The binder covers a mostly helical patch on a bacterial polymerase beta nucleotidyltransferase domain-containing protein. Aromatic and leucine side chains lie exposed along one target helix, among glutamates and arginines, with loops and a second helix alongside. The binder is a four-helix minibinder of 87 residues.

Target sequence: MRWNSMSPDEAPLQKRLAAIFSDTPGLCFAVLVGSRATGAASSSSDWDVALQWAKPGLDMDTLACEERLRERLAHALECSLESVDLINLSSAGLAMRAAVAEEGVPLYGDAELAWFHFLSRTWRELEQWQWEREHHAA

Starting binder sequence: MAKKYSREEIADFLEDLFYHWRDEIPEEEREEIIEAVKKAPKEVLQEVLEEVKELLKEIKGQEPKPRKLRKVAIKIFKSILEKLAKQ

Co-folded model of the target and the binder:
């Protein structure tokens, strides 16, 4: 899936965001979620972006990289820092991962193996969780 | 614009996919699939990879349902076996 599914008025922004993500060391993929991904957004809605880092164990260097990324995104989106909400998928629960897989709009990295690995694993876990609820076999 | 991957990276991805879905395959076929992935040339693994990607994209556009996810897993493994059998 490519940025091309967004409106033509957003194409220059899509390209600028993709460039920002591609310049971010260790980032595997980035996915827009929340009301802006589902089309329910207002002009005041937050930008919720889910991220998958190559290394799940985060240290101070990774936290600094996330903060720099947030600053660049806020600048490109012409919004305040507090309007950009970054979600680390390595620490996210199943509900968030399922929302990313089902409703998310990929901004970067949707041709990468990491993205397809994430989809496969998330849907396998969701299937297992739903099966356990239906059968009380937990 | 996809990143180019080595044969080993593609094989590792497919083996991990197979591991997570292994319960959908008869035990005796599991060893055969693993060995086939380890031996297959890159172009065969790349063809399988592209089919896997397309199937996962199709699921993304639908509400997840347990039986649909099982059907996708079965289709993926059958596709792997068919492509590898042509070796």
């Amino acid at each position: 899936m490519r940025w091309n599914s967004m409106s033509p008025d957003e194409a220059p922004l899509q390209k600028r965001l993709a460039a920002i993500f591609s310049d971010t060391p260790g980032l595997c993929f980035a996915v827009l979620v929340g009301s802006r991904a589902t089309g329910a957004a207002s002009s005041s809605s937050d930008w919720d972006v889910a991220l998958q880092w190559a290394k799940p164990g985060l240290d101070m260097d990774t936290l600094a990289c996330e903060e720099r990324l947030r600053e660049r995104l806020a600048h490109a989106l012409e919004c305040s820092l507090e309007s950009v909400d970054l979600i680390n998928l390595s620490s996210a629960g199943l509900a968030m991962r399922a929302a990313v897989a089902e409703e998310g709009v990929p901004l970067y990295g949707d041709a990468e193996l990491a993205w397809f690995h994430f989809l496969s694993r998330t849907w396998r876990e969701l299937e297992q969780w739903q099966w356990e609820r239906e059968h009380h076999a937990a | 614009m996809a990143k180019k991957y080595s044969r080993e990276e593609i094989a590792d991805f497919l083996e991990d996919l197979f591991y997570h879905w292994r319960d959908e395959i008869p035990e005796e076929e599991r060893e055969e699939i693993i060995e086939a992935v380890k031996k297959a040339p890159k172009e065969v693994l790349q063809e399988v990879l592209e089919e896997v990607k397309e199937l996962l994209k199709e699921i993304k556009g639908q509400e997840p349902k347990p039986r649909k996810l099982r059907k996708v897993a079965i289709k993926i493994f059958k596709s792997i076996l068919e492509k590898l059998a042509k070796q």

The structures and the effects on binding are all computed, so treat them as plausible estimates rather than measurements. Each variant is compared with the parent sequence, the best design up to that point. Edits are always in the binder, and residues numbered 100 or above are always the target's.

## Variant 1: F13W+H20S+E24Q

Binder F13 rests against target L113, F116 and H117. H20 touches R121 and hydrogen-bonds through its backbone to R124, which also pairs with binder E24. Is the F13W+H20S+E24Q variant expected to bind less well than the parent sequence?

Prediction: Yes, less well. The variant has no reliable modelled placement on the target, and the three edits' effects cannot be separated.

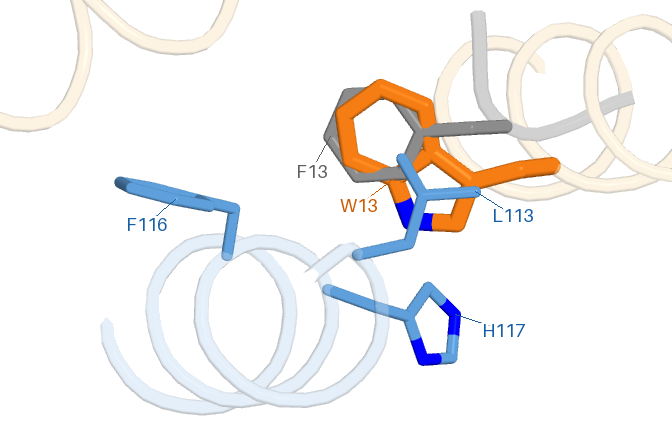
F13W near target L113, F116 and H117, with the old side chain gray, the new one orange and target residues blue. Only one of the repeated predictions is pictured each time, with dashes for its possible hydrogen bonds; a bond that most other predictions lack is treated as absent in the text.

## Variant 2: F13L+K57Y

Binder F13, in helix 1, and K57, in helix 3, both lean on target F116. What does F13L+K57Y do to predicted affinity?

Prediction: It lowers it sharply, and the binding geometry becomes uncertain. Disturbed packing around F116 is a possible cause, through either edit or both.

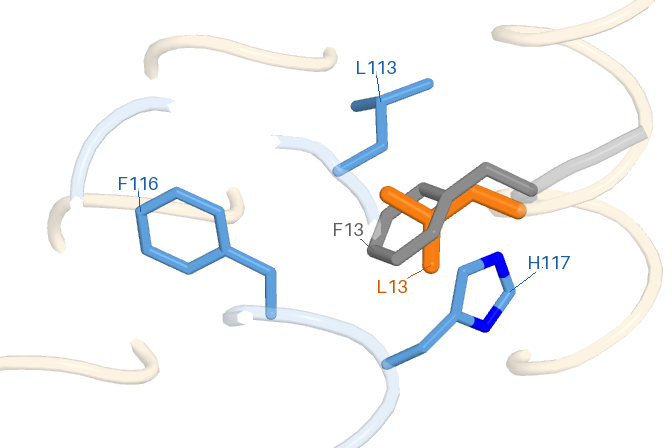
F13L beside target L113, F116 and H117.

## Variant 3: K57A+K60I+P64T

Binder K57 touches target F116. In the following loop, K60 lies against W115 and hydrogen-bonds to the G104 backbone, while P64 grazes E102. Imagine the parent sequence with K57A+K60I+P64T. How would its modelled affinity compare?

Prediction: It is lower, with no dependable structure of the complex. An isoleucine side chain cannot donate lysine's hydrogen bond, but any of the edits could contribute.

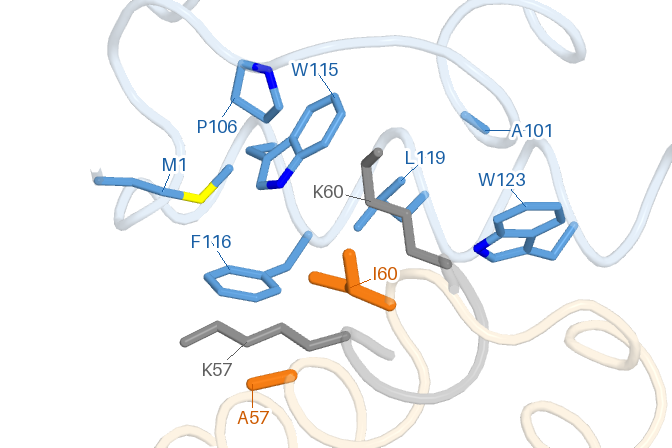
K60I and K57A with target residues including W115, F116, L119 and W123.

## Variant 4: P64Q

The binder's loop residue P64 only brushes target E102. Is the P64Q variant predicted to bind less well than the parent sequence?

Prediction: No, about as well. Q64 makes no lasting contact, and small gains and losses elsewhere may cancel. The proline seems dispensable, but the edit is not kept.

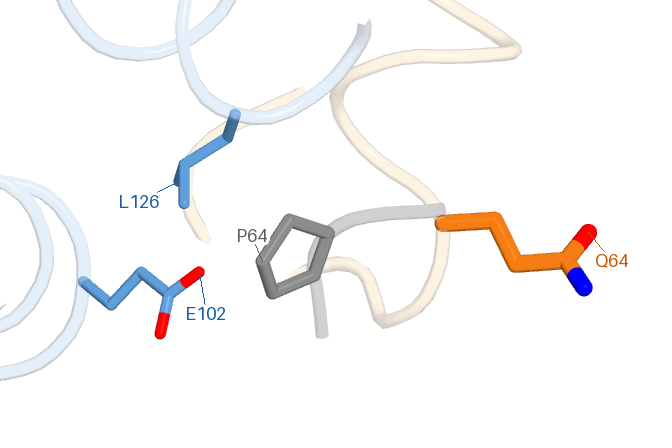
P64Q near target E102 and L126.

## Variant 5: K60R

Binder K60 reaches from its loop to target W115 and the backbone of G104. What does K60R do to computed affinity?

Prediction: It raises it, and the edit is carried forward. R60 hydrogen-bonds to the backbones of target V100, A101 and G104 and lies against W115, L119 and W123. Arginine's flat guanidinium group can donate to several carbonyls at once and sits well beside aromatic rings, which probably explains the gain.

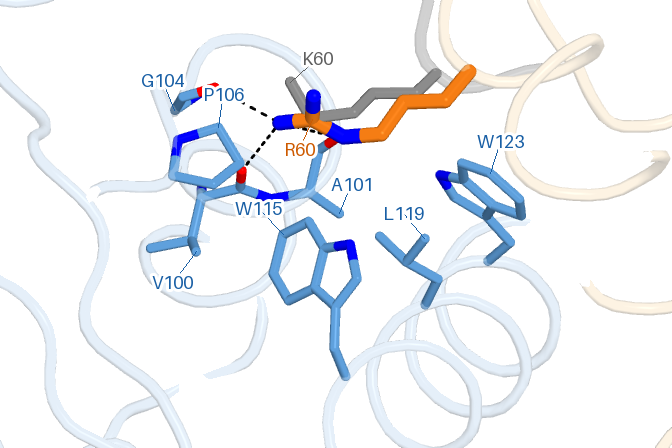
K60R among target V100, A101, G104, W115, L119 and W123.

## Variant 6: V37I+K53M+P66G

Binder K53, in helix 3, touches target F116 and hydrogen-bonds to the A111 backbone. V37 in helix 2 and P66 in helix 4 have no stable target contact. Picture the parent sequence with V37I+K53M+P66G. How would its predicted affinity compare?

Prediction: It is higher, and all three edits are kept. M53 settles against L113 and F116, G66 grazes E127, and I37 stays off the target. Binder K4 gains a salt bridge to E112, while E24 loses its own to R124. Methionine plausibly suits the hydrophobic patch, though its share is not isolated.

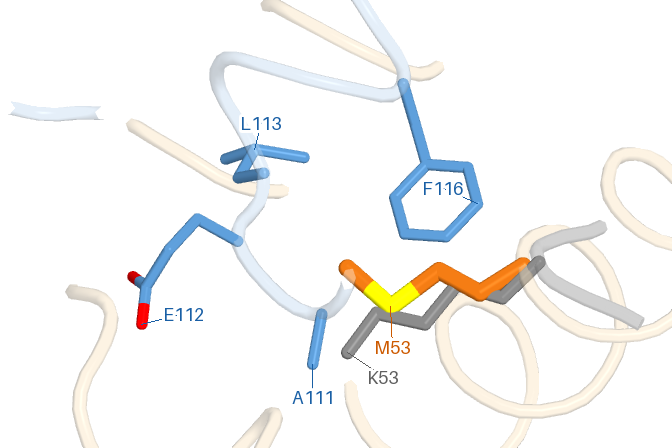
K53M beside target A111, E112, L113 and F116.

## Variant 7: R22F

Binder R22 sits in a loop and has no regular partner on the target. Is the R22F variant expected to bind less well than the parent sequence?

Prediction: No, just as well. F22 finds no partner either, which may be why trading a charge for a ring matters so little. R22 stays.

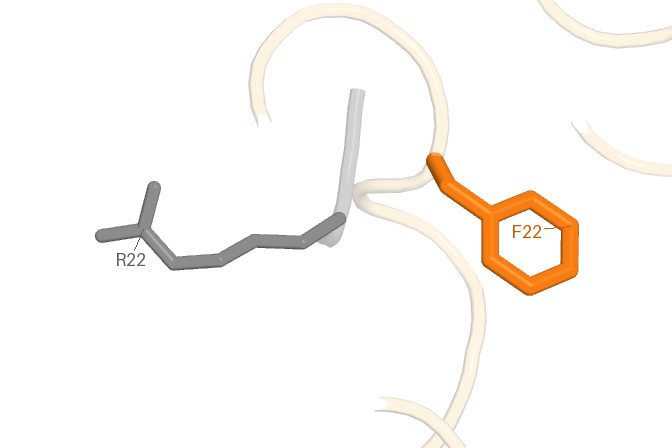
R22F, with no target residue near enough to draw.

## Variant 8: F13L

The ring of binder F13 nestles against target L113, F116 and H117. What does F13L alone do to modelled affinity?

Prediction: It lowers it greatly. L13 touches the same residues, but a smaller, nonaromatic side chain probably fills the space less well. Binder K4, D16 and K65 also lose salt bridges, although K3 gains one. This edit could account for much of the drop in variant 2.

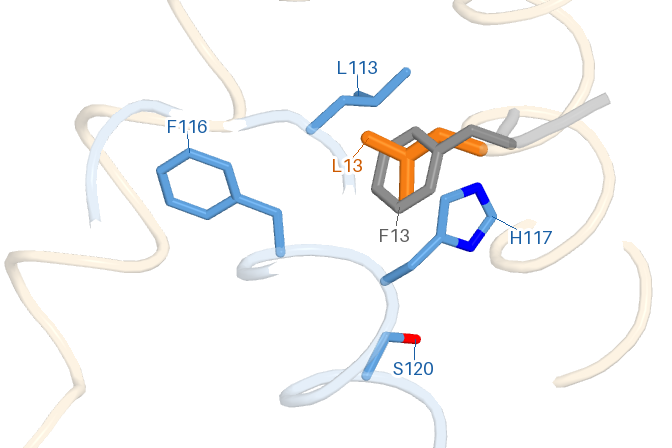
F13L against target L113, F116, H117 and S120.

## Variant 9: R60L

Binder R60 bonds to the target backbone at V100, A101 and G104 and contacts W115, L119 and W123. Imagine changing the parent sequence only by R60L. How would its computed affinity compare?

Prediction: It is far lower. L60 still meets L119 and W123 but loses W115 and the hydrogen bonds. Hydrophobic contact alone seems a poor substitute for arginine's reach and polar tip.

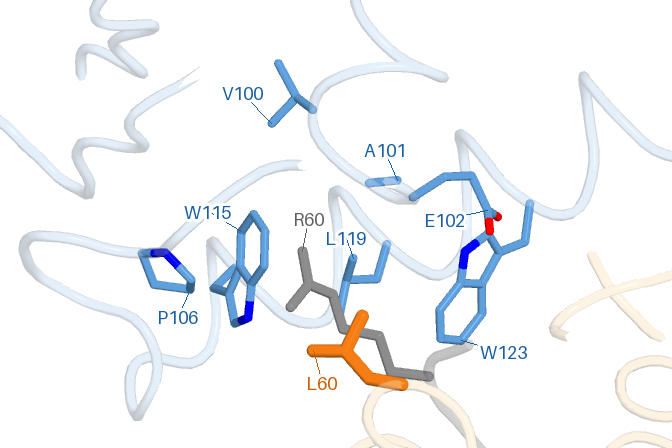
R60L with target V100, A101, W115, L119 and W123.

## Variant 10: H20G

In binder helix 1, H20 lies against target R124 and hydrogen-bonds to it through its own backbone. Is the H20G variant predicted to bind less well than the parent sequence?

Prediction: No, it binds better, and H20G joins the parent sequence. G20 hardly reaches R124, so the contacts do not explain the gain. Histidine may have been an awkward neighbour for the arginine.

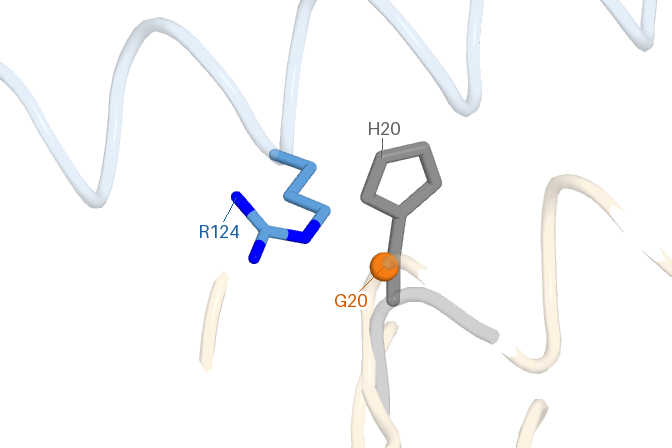
H20G next to target R124.

## Variant 11: K3R+F77Y

Neither binder K3, near the N terminus, nor F77, in helix 4, keeps a contact with the target. What does K3R+F77Y do to predicted affinity?

Prediction: It raises it, and both edits are carried forward. Neither new side chain engages the target steadily. Binder W21 gains contact with W123, while K65 and L69 lose some packing. The effect may be indirect, and the contacts leave its cause open.

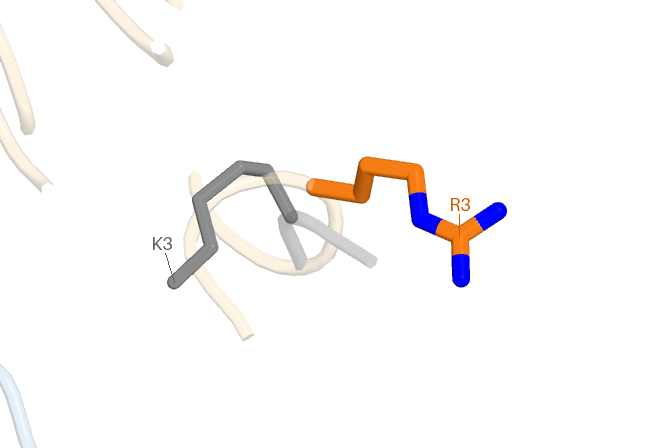
K3R, with no target residue within drawing range.

## Variant 12: G20E

Binder G20 makes only glancing contact with target R124. Suppose G20E is the sole difference from the parent sequence. How would modelled affinity compare?

Prediction: It is roughly unchanged, and G20 stays. E20 rests against R124 without forming a salt bridge. Since glutamate does about as well as glycine, the earlier gain probably reflects removing histidine more than a need for a tiny residue.

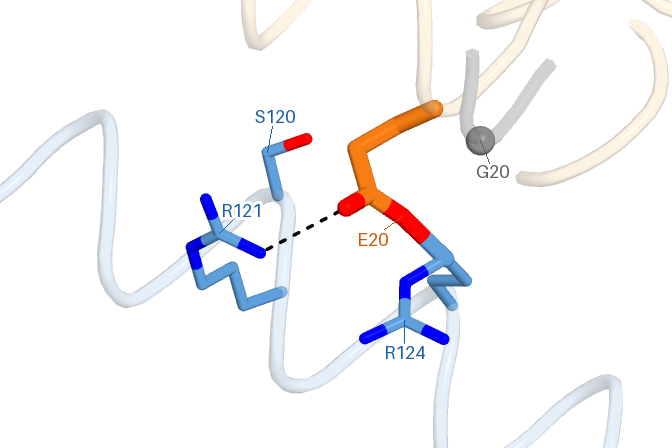
G20E near target S120, R121 and R124.

## Variant 13: R60V

Binder R60 extends past target W115, L119 and W123 to its backbone partners. Is the R60V variant expected to bind less well than the parent sequence?

Prediction: Yes, less well. V60 retains only W123, and binder M53 loses touch with L113. Valine is short and has no side-chain hydrogen-bond donor, the likely reasons for the loss.

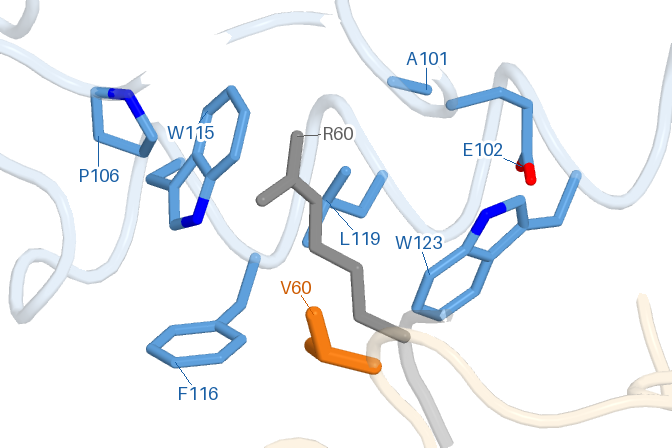
R60V with target A101, W115, L119 and W123.

## Variant 14: R60I

Binder R60 combines packing on one target helix with hydrogen bonds to V100, A101 and G104. What does R60I do to computed affinity?

Prediction: It lowers it. I60 keeps L119 and W123 but, like leucine and valine, gives up W115 and the hydrogen bonds. That shared loss probably explains all three results, though not why leucine fares worst.

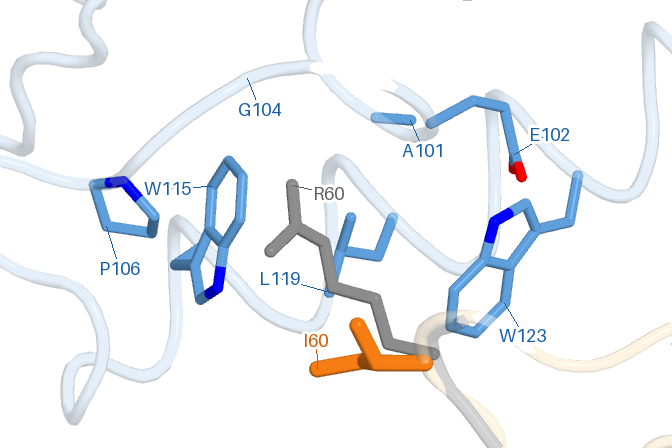
R60I among target A101, G104, W115, L119 and W123.

## Variant 15: K4R+I59M

Binder K4 forms a salt bridge with target E112, and I59, at the end of helix 3, leans on W123. Imagine the parent sequence with K4R+I59M. How would its predicted affinity compare?

Prediction: It is lower. R4 keeps the positive charge but loses the salt bridge, while M59 still touches W123. The lost pairing, a changed fit against the ring, or both could be responsible.

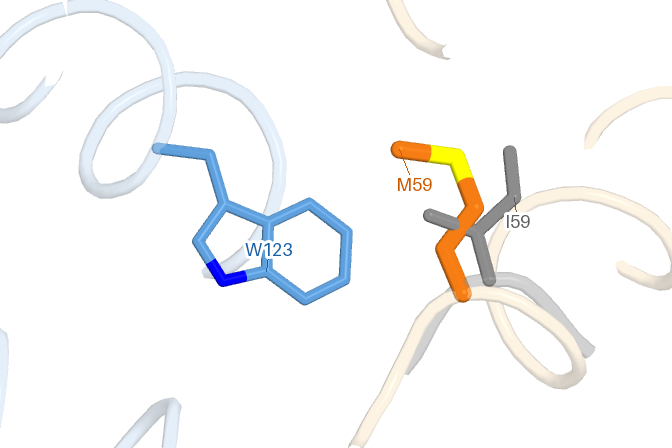
I59M beside target W123.

## Variant 16: I59L

Target W123 is the partner of binder I59. Is the I59L variant predicted to bind less well than the parent sequence?

Prediction: Yes, less well. L59 also touches W123, so no lost contact explains the result. Isoleucine branches closer to the backbone, and that shape may fit the ring better.

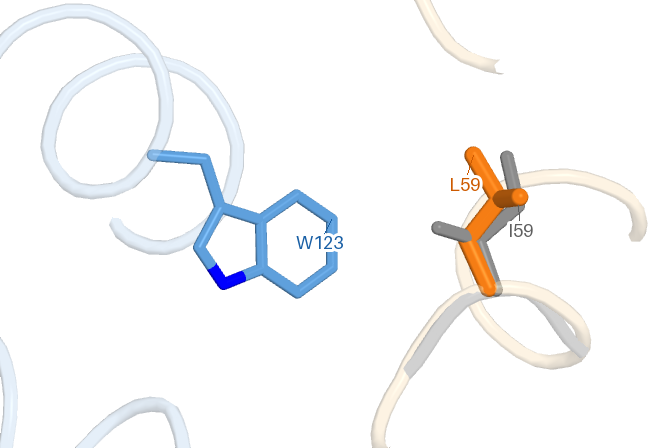
I59L beside target W123.

## Variant 17: Y5F+E9K+R60I

Binder Y5 hydrogen-bonds to target E112 and the L113 backbone and rests on L113, which E9 in helix 1 only skims. R60 holds its backbone and aromatic partners. What does Y5F+E9K+R60I do to modelled affinity?

Prediction: It lowers it steeply. F5 touches E112 and L113 but has no hydroxyl for hydrogen bonding, K9 still skims L113, and I60 keeps only L119 and W123. The drop appears larger than with R60I alone, suggesting an added cost from Y5F, E9K or both.

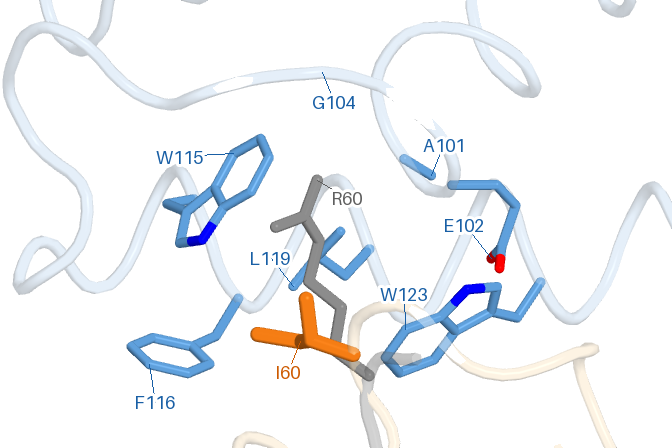
R60I with target A101, G104, W115, F116, L119 and W123.

## Variant 18: E63R

The binder's loop residue E63 lies close to target E102, another negative charge. Consider a version that differs from the parent sequence only by E63R. How would its computed affinity compare?

Prediction: It is much lower. R63 forms no stable target contact. Nearby binder K65 loses its salt bridge to E102, and both K65 and W21 lose contact with W123. Reversing the charge may rearrange this loop at a cost that outweighs any relief of repulsion.

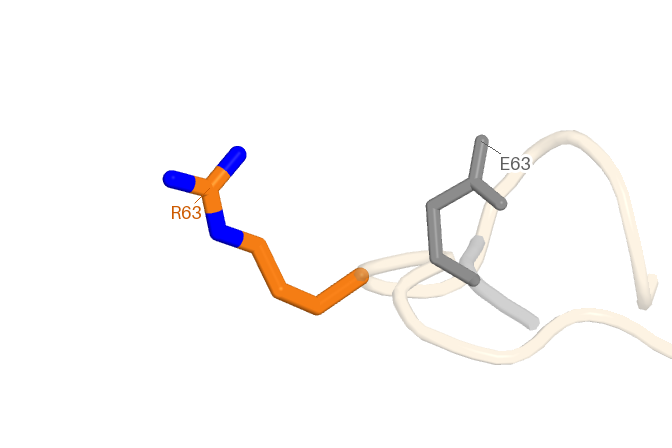
E63R, with the old binder laid onto the new pose and no target residue close enough to draw.

## The best design and what the target favors

Variant 11 is the best design overall, and it is predicted to bind far better than the starting binder, with a confidently modelled interface. It carries K3R+H20G+V37I+K53M+K60R+P66G+F77Y.

Final binder sequence: MARKYSREEIADFLEDLFYGWRDEIPEEEREEIIEAIKKAPKEVLQEVLEEVMELLKEIRGQEPKGRKLRKVAIKIYKSILEKLAKQ

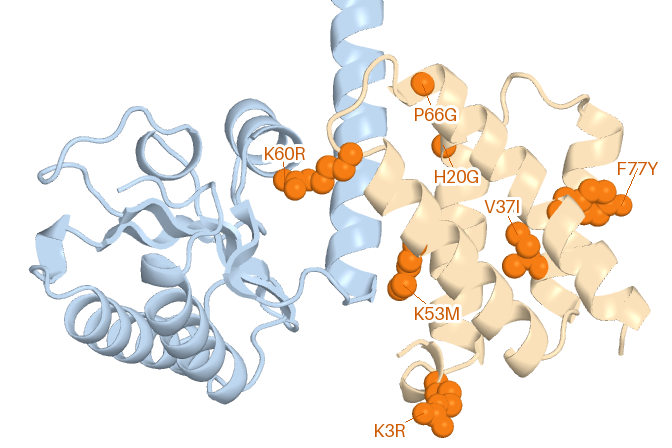
The whole final complex, with the target pale blue, the binder pale orange and side chains that differ from the start as orange spheres.

The predictions favor arginine at binder position 60, where it can bond to the target backbone at V100, A101 and G104 while lying against W115, L119 and W123. They also favor phenylalanine at 13, against L113, F116 and H117, and isoleucine at 59, against W123. At position 20, glycine is preferred to histidine, and glutamate does about as well as glycine.

Support for the remaining positions comes from modelled contacts and combined edits. Binder L49, M53, L56 and K57 cover the hydrophobic patch at L113 and F116, while W21 and L69 meet W123. Around them, binder K4 and the Y5 hydroxyl engage E112, D16 pairs with R121 and R124, K65 with E102, and R70 with E127.

The predictions disfavor branched aliphatic side chains at 60, leucine at 13 or 59, and arginine at 63. On this surface, a conservative edit can keep the same neighbours and still lower predicted affinity, and reversing an apparently repulsive charge can cost the contacts around it.